# An antibody Fv against a Streptomyces YrhB domain-containing protein

The target is a YrhB domain-containing protein from Streptomyces.

Target sequence: MISKNEALVAARSFVTASLGDQQYTIVMLPEESYERRLCWVVRFDTQESIDSGDPWKGPLTRVVVVPKDGSDVHYPPSPLPLDRYLDMVERGEWPPARNR

Starting Fv, numbered sequentially along each chain: VH: QVQLLESGGKLVKPGGSLRLSCAASGFTFSYYLMIWIRQAPGKGLEWISYINLDGDTTIYADSLMGRFTISRDNAKNSLYLQMNSLRTEDTAVYYCAREDLKLESDGSFYKEPIHWGQGTLVTVSS VL: DIVMTQSPLSLPVTPGEPASISCRSSQSLLDIDGNNYLEWYLQKPGQSPQLLIYLAFLRASGVPDRFSGSGSGTDFTLKISRVEAEDAGVYYCMQDLNGSYTFGGGTKVEIK

Co-folded model of the target and the binder:
Amino acid sequence: MISKNEALVAARSFVTASLGDQQYTIVMLPEESYERRLCWVVRFDTQESIDSGDPWKGPLTRVVVVPKDGSDVHYPPSPLPLDRYLDMVERGEWPPARNR
Amino acid sequence: QVQLLESGGKLVKPGGSLRLSCAASGFTFSYYLMIWIRQAPGKGLEWISYINLDGDTTIYADSLMGRFTISRDNAKNSLYLQMNSLRTEDTAVYYCAREDLKLESDGSFYKEPIHWGQGTLVTVSS
Amino acid sequence: DIVMTQSPLSLPVTPGEPASISCRSSQSLLDIDGNNYLEWYLQKPGQSPQLLIYLAFLRASGVPDRFSGSGSGTDFTLKISRVEAEDAGVYYCMQDLNGSYTFGGGTKVEIK
């Protein structure tokens, strides 16, 4: 089981790597981040978006899933609502068999 | 009611310049990303440029080769397109459009349908 | 710029039958966030284009469920399960990866 701080560190590393050379300053939001049964849900923003009020100064996705079992940190599959995705994972129903 | 009204389209000679305007009403203009799109007669849609909320980020289609400049004046609720070195291939209806985002409870943003203006015709002919 | 190629260019369809439109991009539209930045538009005669599908498979508000999008990376498909007369028009795919926008050449759907 990983702690909230460990989840925040893993999420920051993932977001930083995924944004590459983009010039955004990543801000983790620990007070907006929370635990689910199988993962941590870690929210973040960019300082540029916070300062300007412009949501386009950063990725549209502002949340990261950190699994407790050590599997890969990832963005939730968009545009599925996050709670629906997490519920499906917790019920063992992810991924669905929709591509026959 | 969201309204976008383009103006300034007219007949110009090749090599000439023209400035298009888009007047926005029914919403807080400074909260929205704006774009220009054109459609030549009998042809498909072609994106031209994009400008963010405060105007510090602009992006252009490669095909324009630096001939067009997008700008905005948030105090006047207006979007502009300065077109220079016009060519006959620039003959088109020019639309301004507003991008919409919806904030979801997970903190992420989702796109909603764009709002289109009515269009203004630019004809480039000798 | 990313080149978007549609096929077919023209698609005559009998009402009630399915239709399928292909769109290919010169670069992957799969962004680092796991989303494919691909949209589908319909332009009916004499009208402004209307958004049907965004992020490759999401239906825009008010779009009937007979419209569905699929695909990932460079290869995308719009399907209409049962074409109706009101579906006639020109269909465009568009990429909006990284704020750069490019439309496909269009597919004219004709009801015969």

Nothing here is measured by experiment; structures and binding effects alike are computational predictions.

## CDR-H3 and target Trp56

The first mutant carries VH K111Y, in CDR-H3. The predicted verdict is a large loss. In the starting design, VH Lys111 lies against target Trp56, whereas the tyrosine mutant yields no reliable model of the complex, so its contacts are unknown. A flexible lysine can lay its methylene groups along an indole ring, and a rigid, bulky tyrosine may not fit the same space. The starting design remains the reference, the best design so far, on which each new mutant is built.

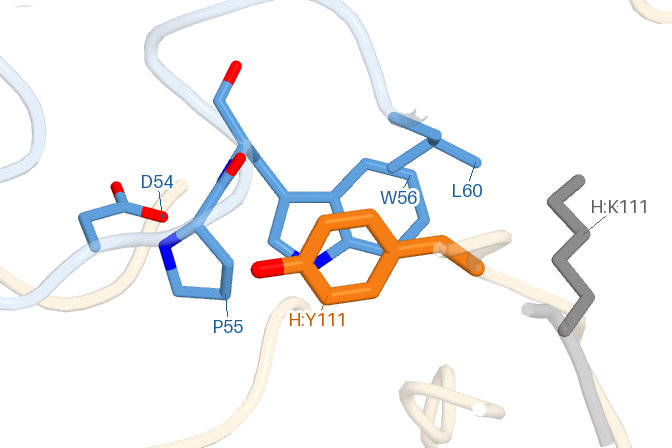
VH K111Y laid onto the earlier design's pose, with the old side chain gray, the new one orange, and target Asp54, Pro55, Trp56 and Leu60 blue. These views use one predicted model apiece and draw its polar contacts as dashes; only those that persist from model to model count as bonds in the text.

After VH E99Q, also in CDR-H3, predicted binding improves. VH Glu99 only grazes target Trp56, but the glutamine packs against it. The two side chains are nearly the same shape, which suggests that a neutral amide is easier to bury beside the indole than a carboxylate. The gain comes despite a lost hydrogen bond between VH Asn52 and target Asp54, and this mutant becomes the reference.

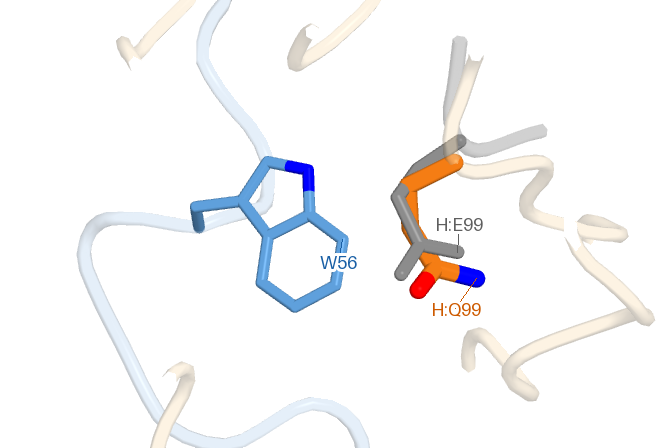
VH E99Q beside target Trp56.

## The middle of CDR-H3 and target Leu60 to Val63

If the binder acquires VH S108G, the complex is expected to be much less stable. VH Ser108 rests against target Thr61 and hydrogen-bonds to the backbone of target Arg62. Glycine does neither, and merely brushes target Leu60 and Arg62. Elsewhere, VL Asn35 gains a hydrogen bond to the backbone of target Ser78, and VL Leu55 replaces VL Phe57 against target Pro79. These changes apparently cannot make up for the missing serine side chain, so the reference keeps it.

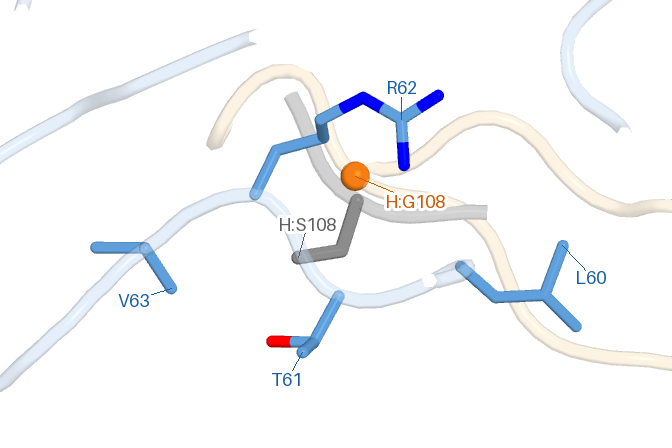
VH S108G with target Leu60, Thr61, Arg62 and Val63.

The main point about the pair VH F109W and VH Y110R is that it strengthens the predicted interaction. Like the phenylalanine before it, VH Trp109 contacts target Pro55, Leu60 and Arg62 and makes a backbone-to-backbone hydrogen bond with that leucine. At VH position 110, tyrosine contacts target Ser78, while arginine lies against target Pro79. A broader aromatic ring or a longer, more adaptable neighbour could each help, but this mutant cannot separate them. Both substitutions enter the reference.

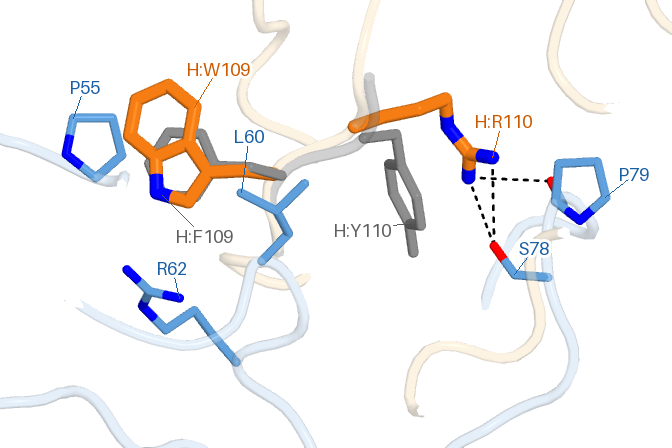
VH F109W and Y110R with target Pro55, Leu60, Arg62, Ser78 and Pro79.

The next mutant combines VH D106E with the reversion VH R110Y. The computed verdict is a loss. VH Asp106 sits against target Val63 and Leu82, and its backbone hydrogen-bonds to target Arg43. Glutamate keeps the latter two contacts and adds a hydrogen bond to target Tyr34, but it leaves the valine and brings its negative charge close to target Asp83. VH Tyr110 contacts target Pro79, as the arginine does. Charge repulsion is a plausible cost, although removing the arginine may also matter. Neither substitution is kept.

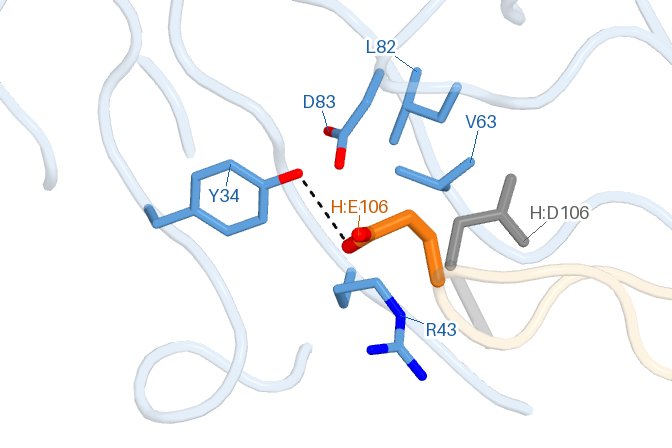
VH D106E with target Tyr34, Arg43, Val63, Leu82 and Asp83.

## The VL loops and accompanying VH sites

Modelled binding improves after VL G34T, in CDR-L1. VL Gly34 scarcely reaches target Ser78. Threonine hydrogen-bonds to the backbone of target Pro76 and Ser78 and packs against target Pro77. Its hydroxyl and methyl groups seem well matched to a proline-rich loop, which offers backbone carbonyls beside nonpolar rings. This mutant becomes the reference.

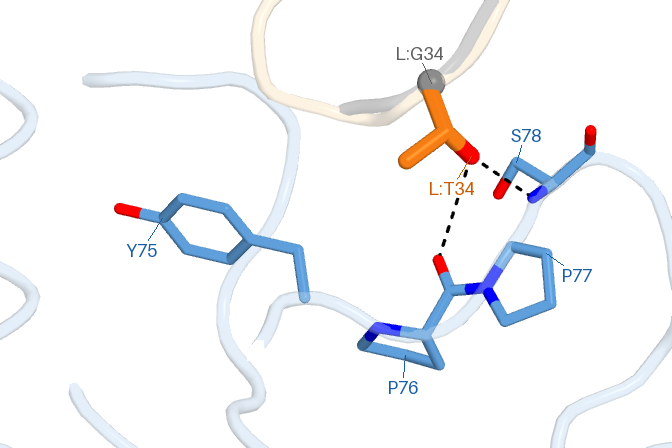
VL G34T with target Tyr75, Pro76, Pro77 and Ser78.

With VH L33V in CDR-H1 and VL L58T in CDR-L2, the complex is predicted to be less stable. VH Val33 retains the leucine's contact with target Trp56, but VL Thr58 largely gives up the packing of VL Leu58 against target Pro79. VL Asp33 also loses contact with target Thr61, and VL Thr34 loses its hydrogen bond to target Ser78. Shortening two hydrophobic side chains probably loosens the fit, though the share of each is unknown. Both leucines stay.

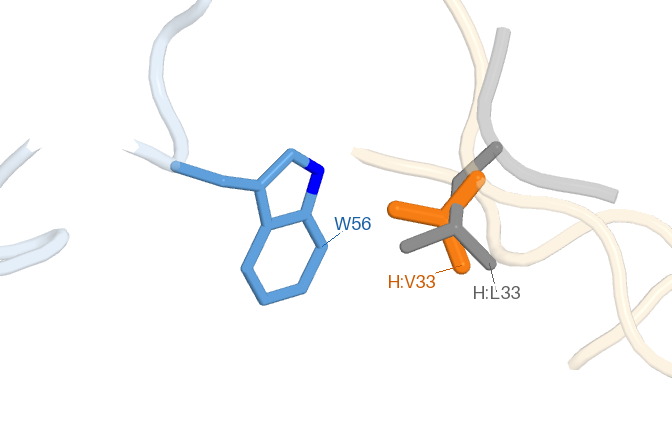
VH L33V beside target Trp56.

What matters about VH S108Y combined with VL L55F, in CDR-L2, is that it greatly weakens the predicted interaction. In the reference, VH Ser108 engages target Thr61 and Arg62, while VL Leu55 lies against target Pro79. The mutant cannot be placed on the target with confidence, leaving no new contacts to compare. Either aromatic ring could crowd a site that holds a smaller residue. The reference is unchanged.

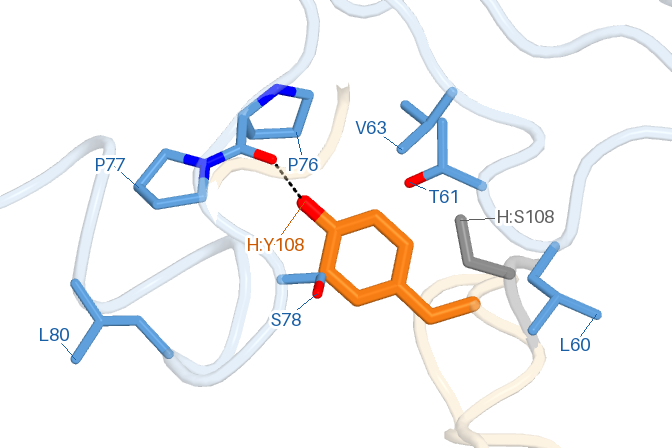
VH S108Y with target Leu60, Thr61, Val63, Pro76, Pro77, Ser78 and Leu80.

## CDR-H2 and target Asp54

For VH N52L, in CDR-H2, the predicted verdict is a loss. VH Asn52 makes only glancing contact with target Asp54 in the reference, and leucine instead packs against target Trp56. VH Arg110 also gains a hydrogen bond to target Ser78 and contact with target Pro79. These added contacts do not explain the result. One possibility is that a polar amide is a better neighbour for the target's aspartate. Asparagine is retained.

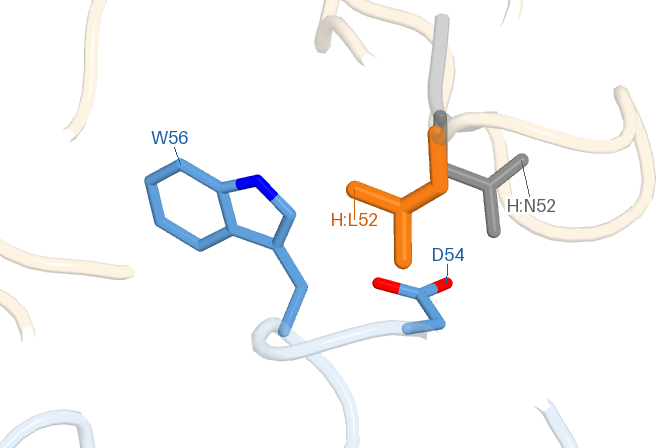
VH N52L with target Asp54 and Trp56.

## CDR-H3 positions 107 to 109

Predicted binding falls sharply after VH G107T. Glycine lightly touches target Arg43 and Arg62, and threonine adds only a similarly faint contact with target Val63. The larger changes occur nearby. VH Asp106 gains a salt bridge to target Arg43 but leaves target Val63 and Leu82, and VH Trp109 loses its packing against target Arg62. Glycine permits backbone angles that are difficult for a β-branched residue, so threonine may distort the loop. The reference keeps glycine.

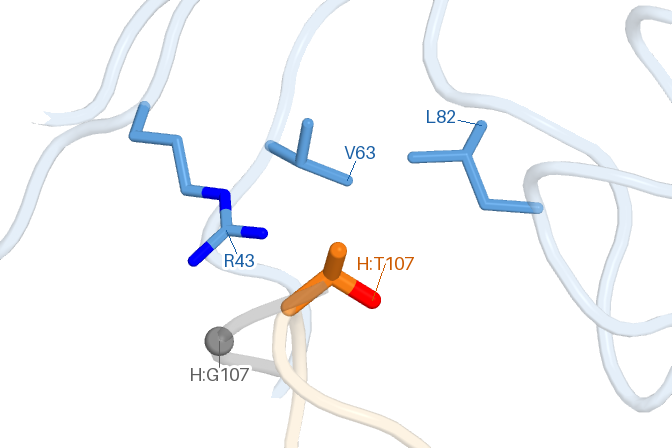
VH G107T with target Arg43, Val63 and Leu82.

Should the binder take on VH S108Q, the complex is expected to be less stable. Glutamine hydrogen-bonds to target Thr61 and reaches target Val63, but the serine's bond to the backbone of target Arg62 disappears, as does the contact of VH Asp106 with that valine. Together with the glycine mutant, this suggests that the site favors a short polar side chain able to meet the target backbone. Serine stays.

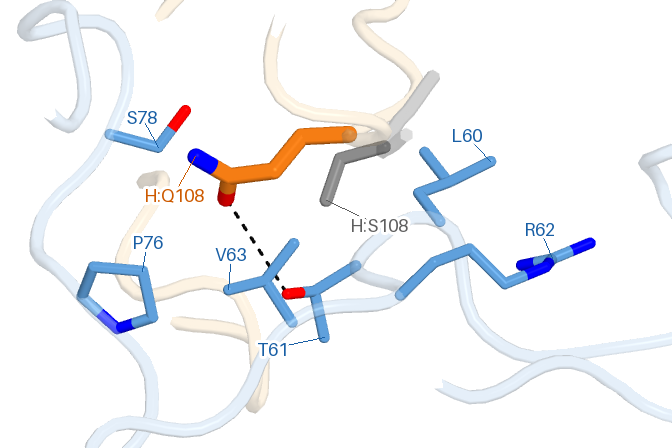
VH S108Q with target Leu60, Thr61, Arg62, Val63, Pro76 and Ser78.

The thing to know about the reversion VH W109F is that it leaves the predicted interaction about the same. Both rings contact target Pro55, Leu60 and Arg62, and the backbone hydrogen bond to the leucine persists. Either aromatic residue appears sufficient. This points to VH Y110R as the likelier source of the earlier paired gain, although that substitution is not tested alone. The reference retains tryptophan.

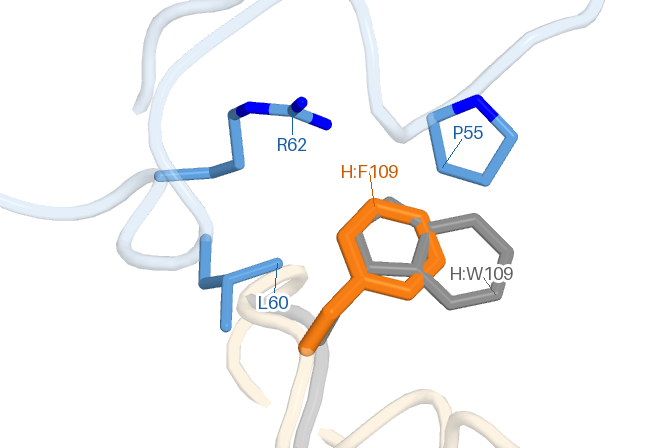
VH W109F with target Pro55, Leu60 and Arg62.

## CDR-H1

The next mutant carries VH F29G. The computed verdict is a gain. Neither phenylalanine nor glycine makes a steady contact with the target here, so the effect is presumably indirect. VH Tyr31 now packs against target Pro55, and VH Asn52 recovers its hydrogen bond to target Asp54. Meanwhile, VH Leu53 leaves that aspartate and VL Thr34 leaves target Pro77. Removing a bulky side chain may let CDR-H1 and its neighbours settle differently. This mutant becomes the reference.

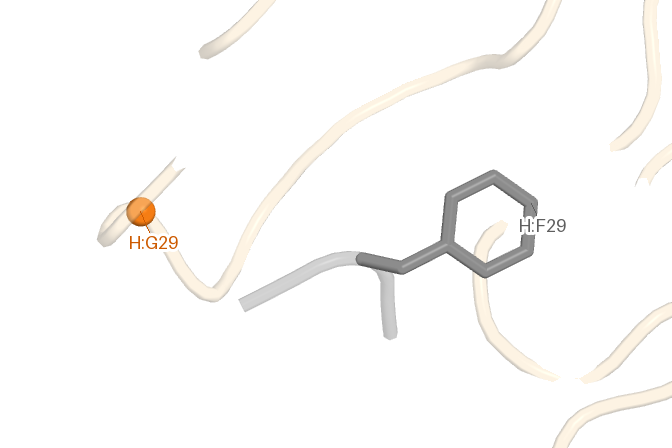
VH F29G, with the old binder laid onto the new pose and no target residue close enough to draw.

## CDR-H3 near target Arg43

After VH S105R, predicted binding is essentially unchanged. Serine and arginine both just skim target Arg43. The longer side chain adds no firm contact, and its positive charge may remain in solvent, where it would cost little. The substitution is not carried forward.

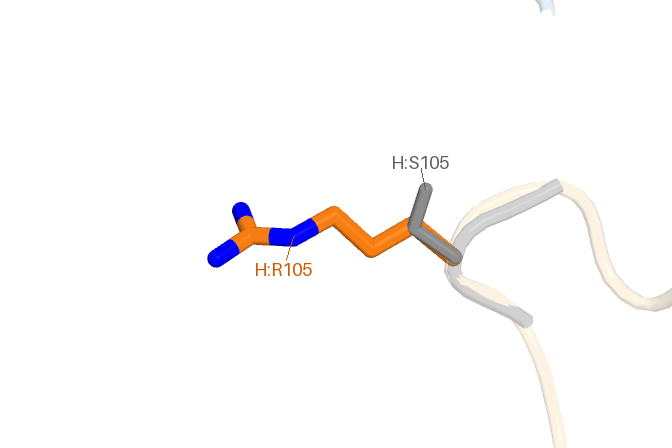
VH S105R, with no target residue close enough to draw.

Assuming the binder acquires VH D106G, the modelled complex is about as stable as before. Aspartate packs against target Val63 and Leu82, while glycine only grazes these residues and target Arg43. Elsewhere, the backbone of VH Tyr31 gains a hydrogen bond to target Trp56, and VL Asn35 loses one to target Ser78. The changes may offset each other, or a charged side chain may contribute little on this nonpolar patch. Aspartate remains in the reference.

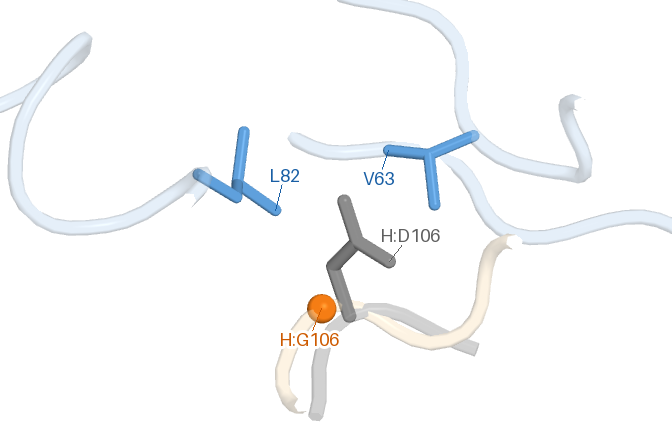
VH D106G with target Val63 and Leu82.

## The interface as a whole

The best design overall carries VH F29G, E99Q, F109W and Y110R together with VL G34T. It is predicted to bind far better than the starting Fv, and its interface is modelled with confidence.

Final Fv: VH: QVQLLESGGKLVKPGGSLRLSCAASGFTGSYYLMIWIRQAPGKGLEWISYINLDGDTTIYADSLMGRFTISRDNAKNSLYLQMNSLRTEDTAVYYCARQDLKLESDGSWRKEPIHWGQGTLVTVSS VL: DIVMTQSPLSLPVTPGEPASISCRSSQSLLDIDTNNYLEWYLQKPGQSPQLLIYLAFLRASGVPDRFSGSGSGTDFTLKISRVEAEDAGVYYCMQDLNGSYTFGGGTKVEIK

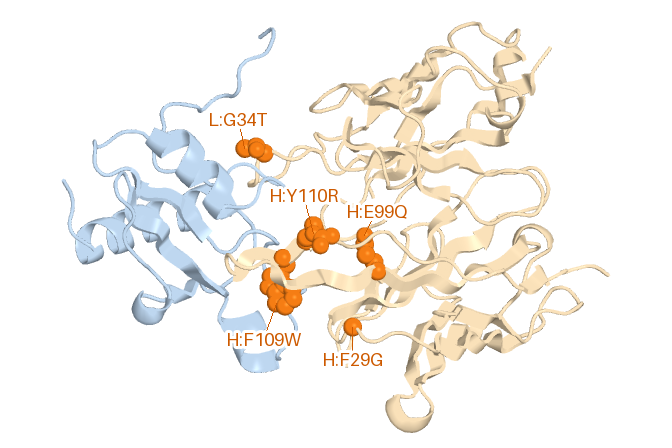
The final complex, with the target pale blue, the binder pale orange, and the side chains that differ from the start as orange spheres.

The predictions favor a binder that covers target Pro55, Trp56 and Leu60 with nonpolar surface. VH Tyr31, Leu33, Leu101 and Lys111 contribute to that cover, along with an aromatic residue at VH 109, where phenylalanine and tryptophan serve about equally. Neutral glutamine is preferred to glutamate at VH 99. Polar partners border this patch: VH Asn52 hydrogen-bonds to target Asp54, and VH Asp56 forms a salt bridge with target Lys57.

Along target Thr61 to Val63, the predictions favor small residues, with glycine at VH 107 and serine at VH 108 to bond to the target backbone. VH 105 and 106 are more forgiving, accepting arginine and glycine respectively.

At the target loop from Tyr75 to Pro79, VL Ile32 and Leu58 supply hydrophobic contact and VL Asn35 supplies a hydrogen bond. Threonine at VL 34 and probably arginine at VH 110 are also favored, although neither is among the main contacts of the final model. Glycine at VH 29 appears to help indirectly.

The predictions disfavor tyrosine at VH 111, threonine at VH 107, leucine at VH 52, and removing or enlarging the serine side chain at VH 108. Less certainly, because the evidence comes from double mutants, they argue against shortening VH Leu33 and VL Leu58 together or extending a negative charge toward target Asp83.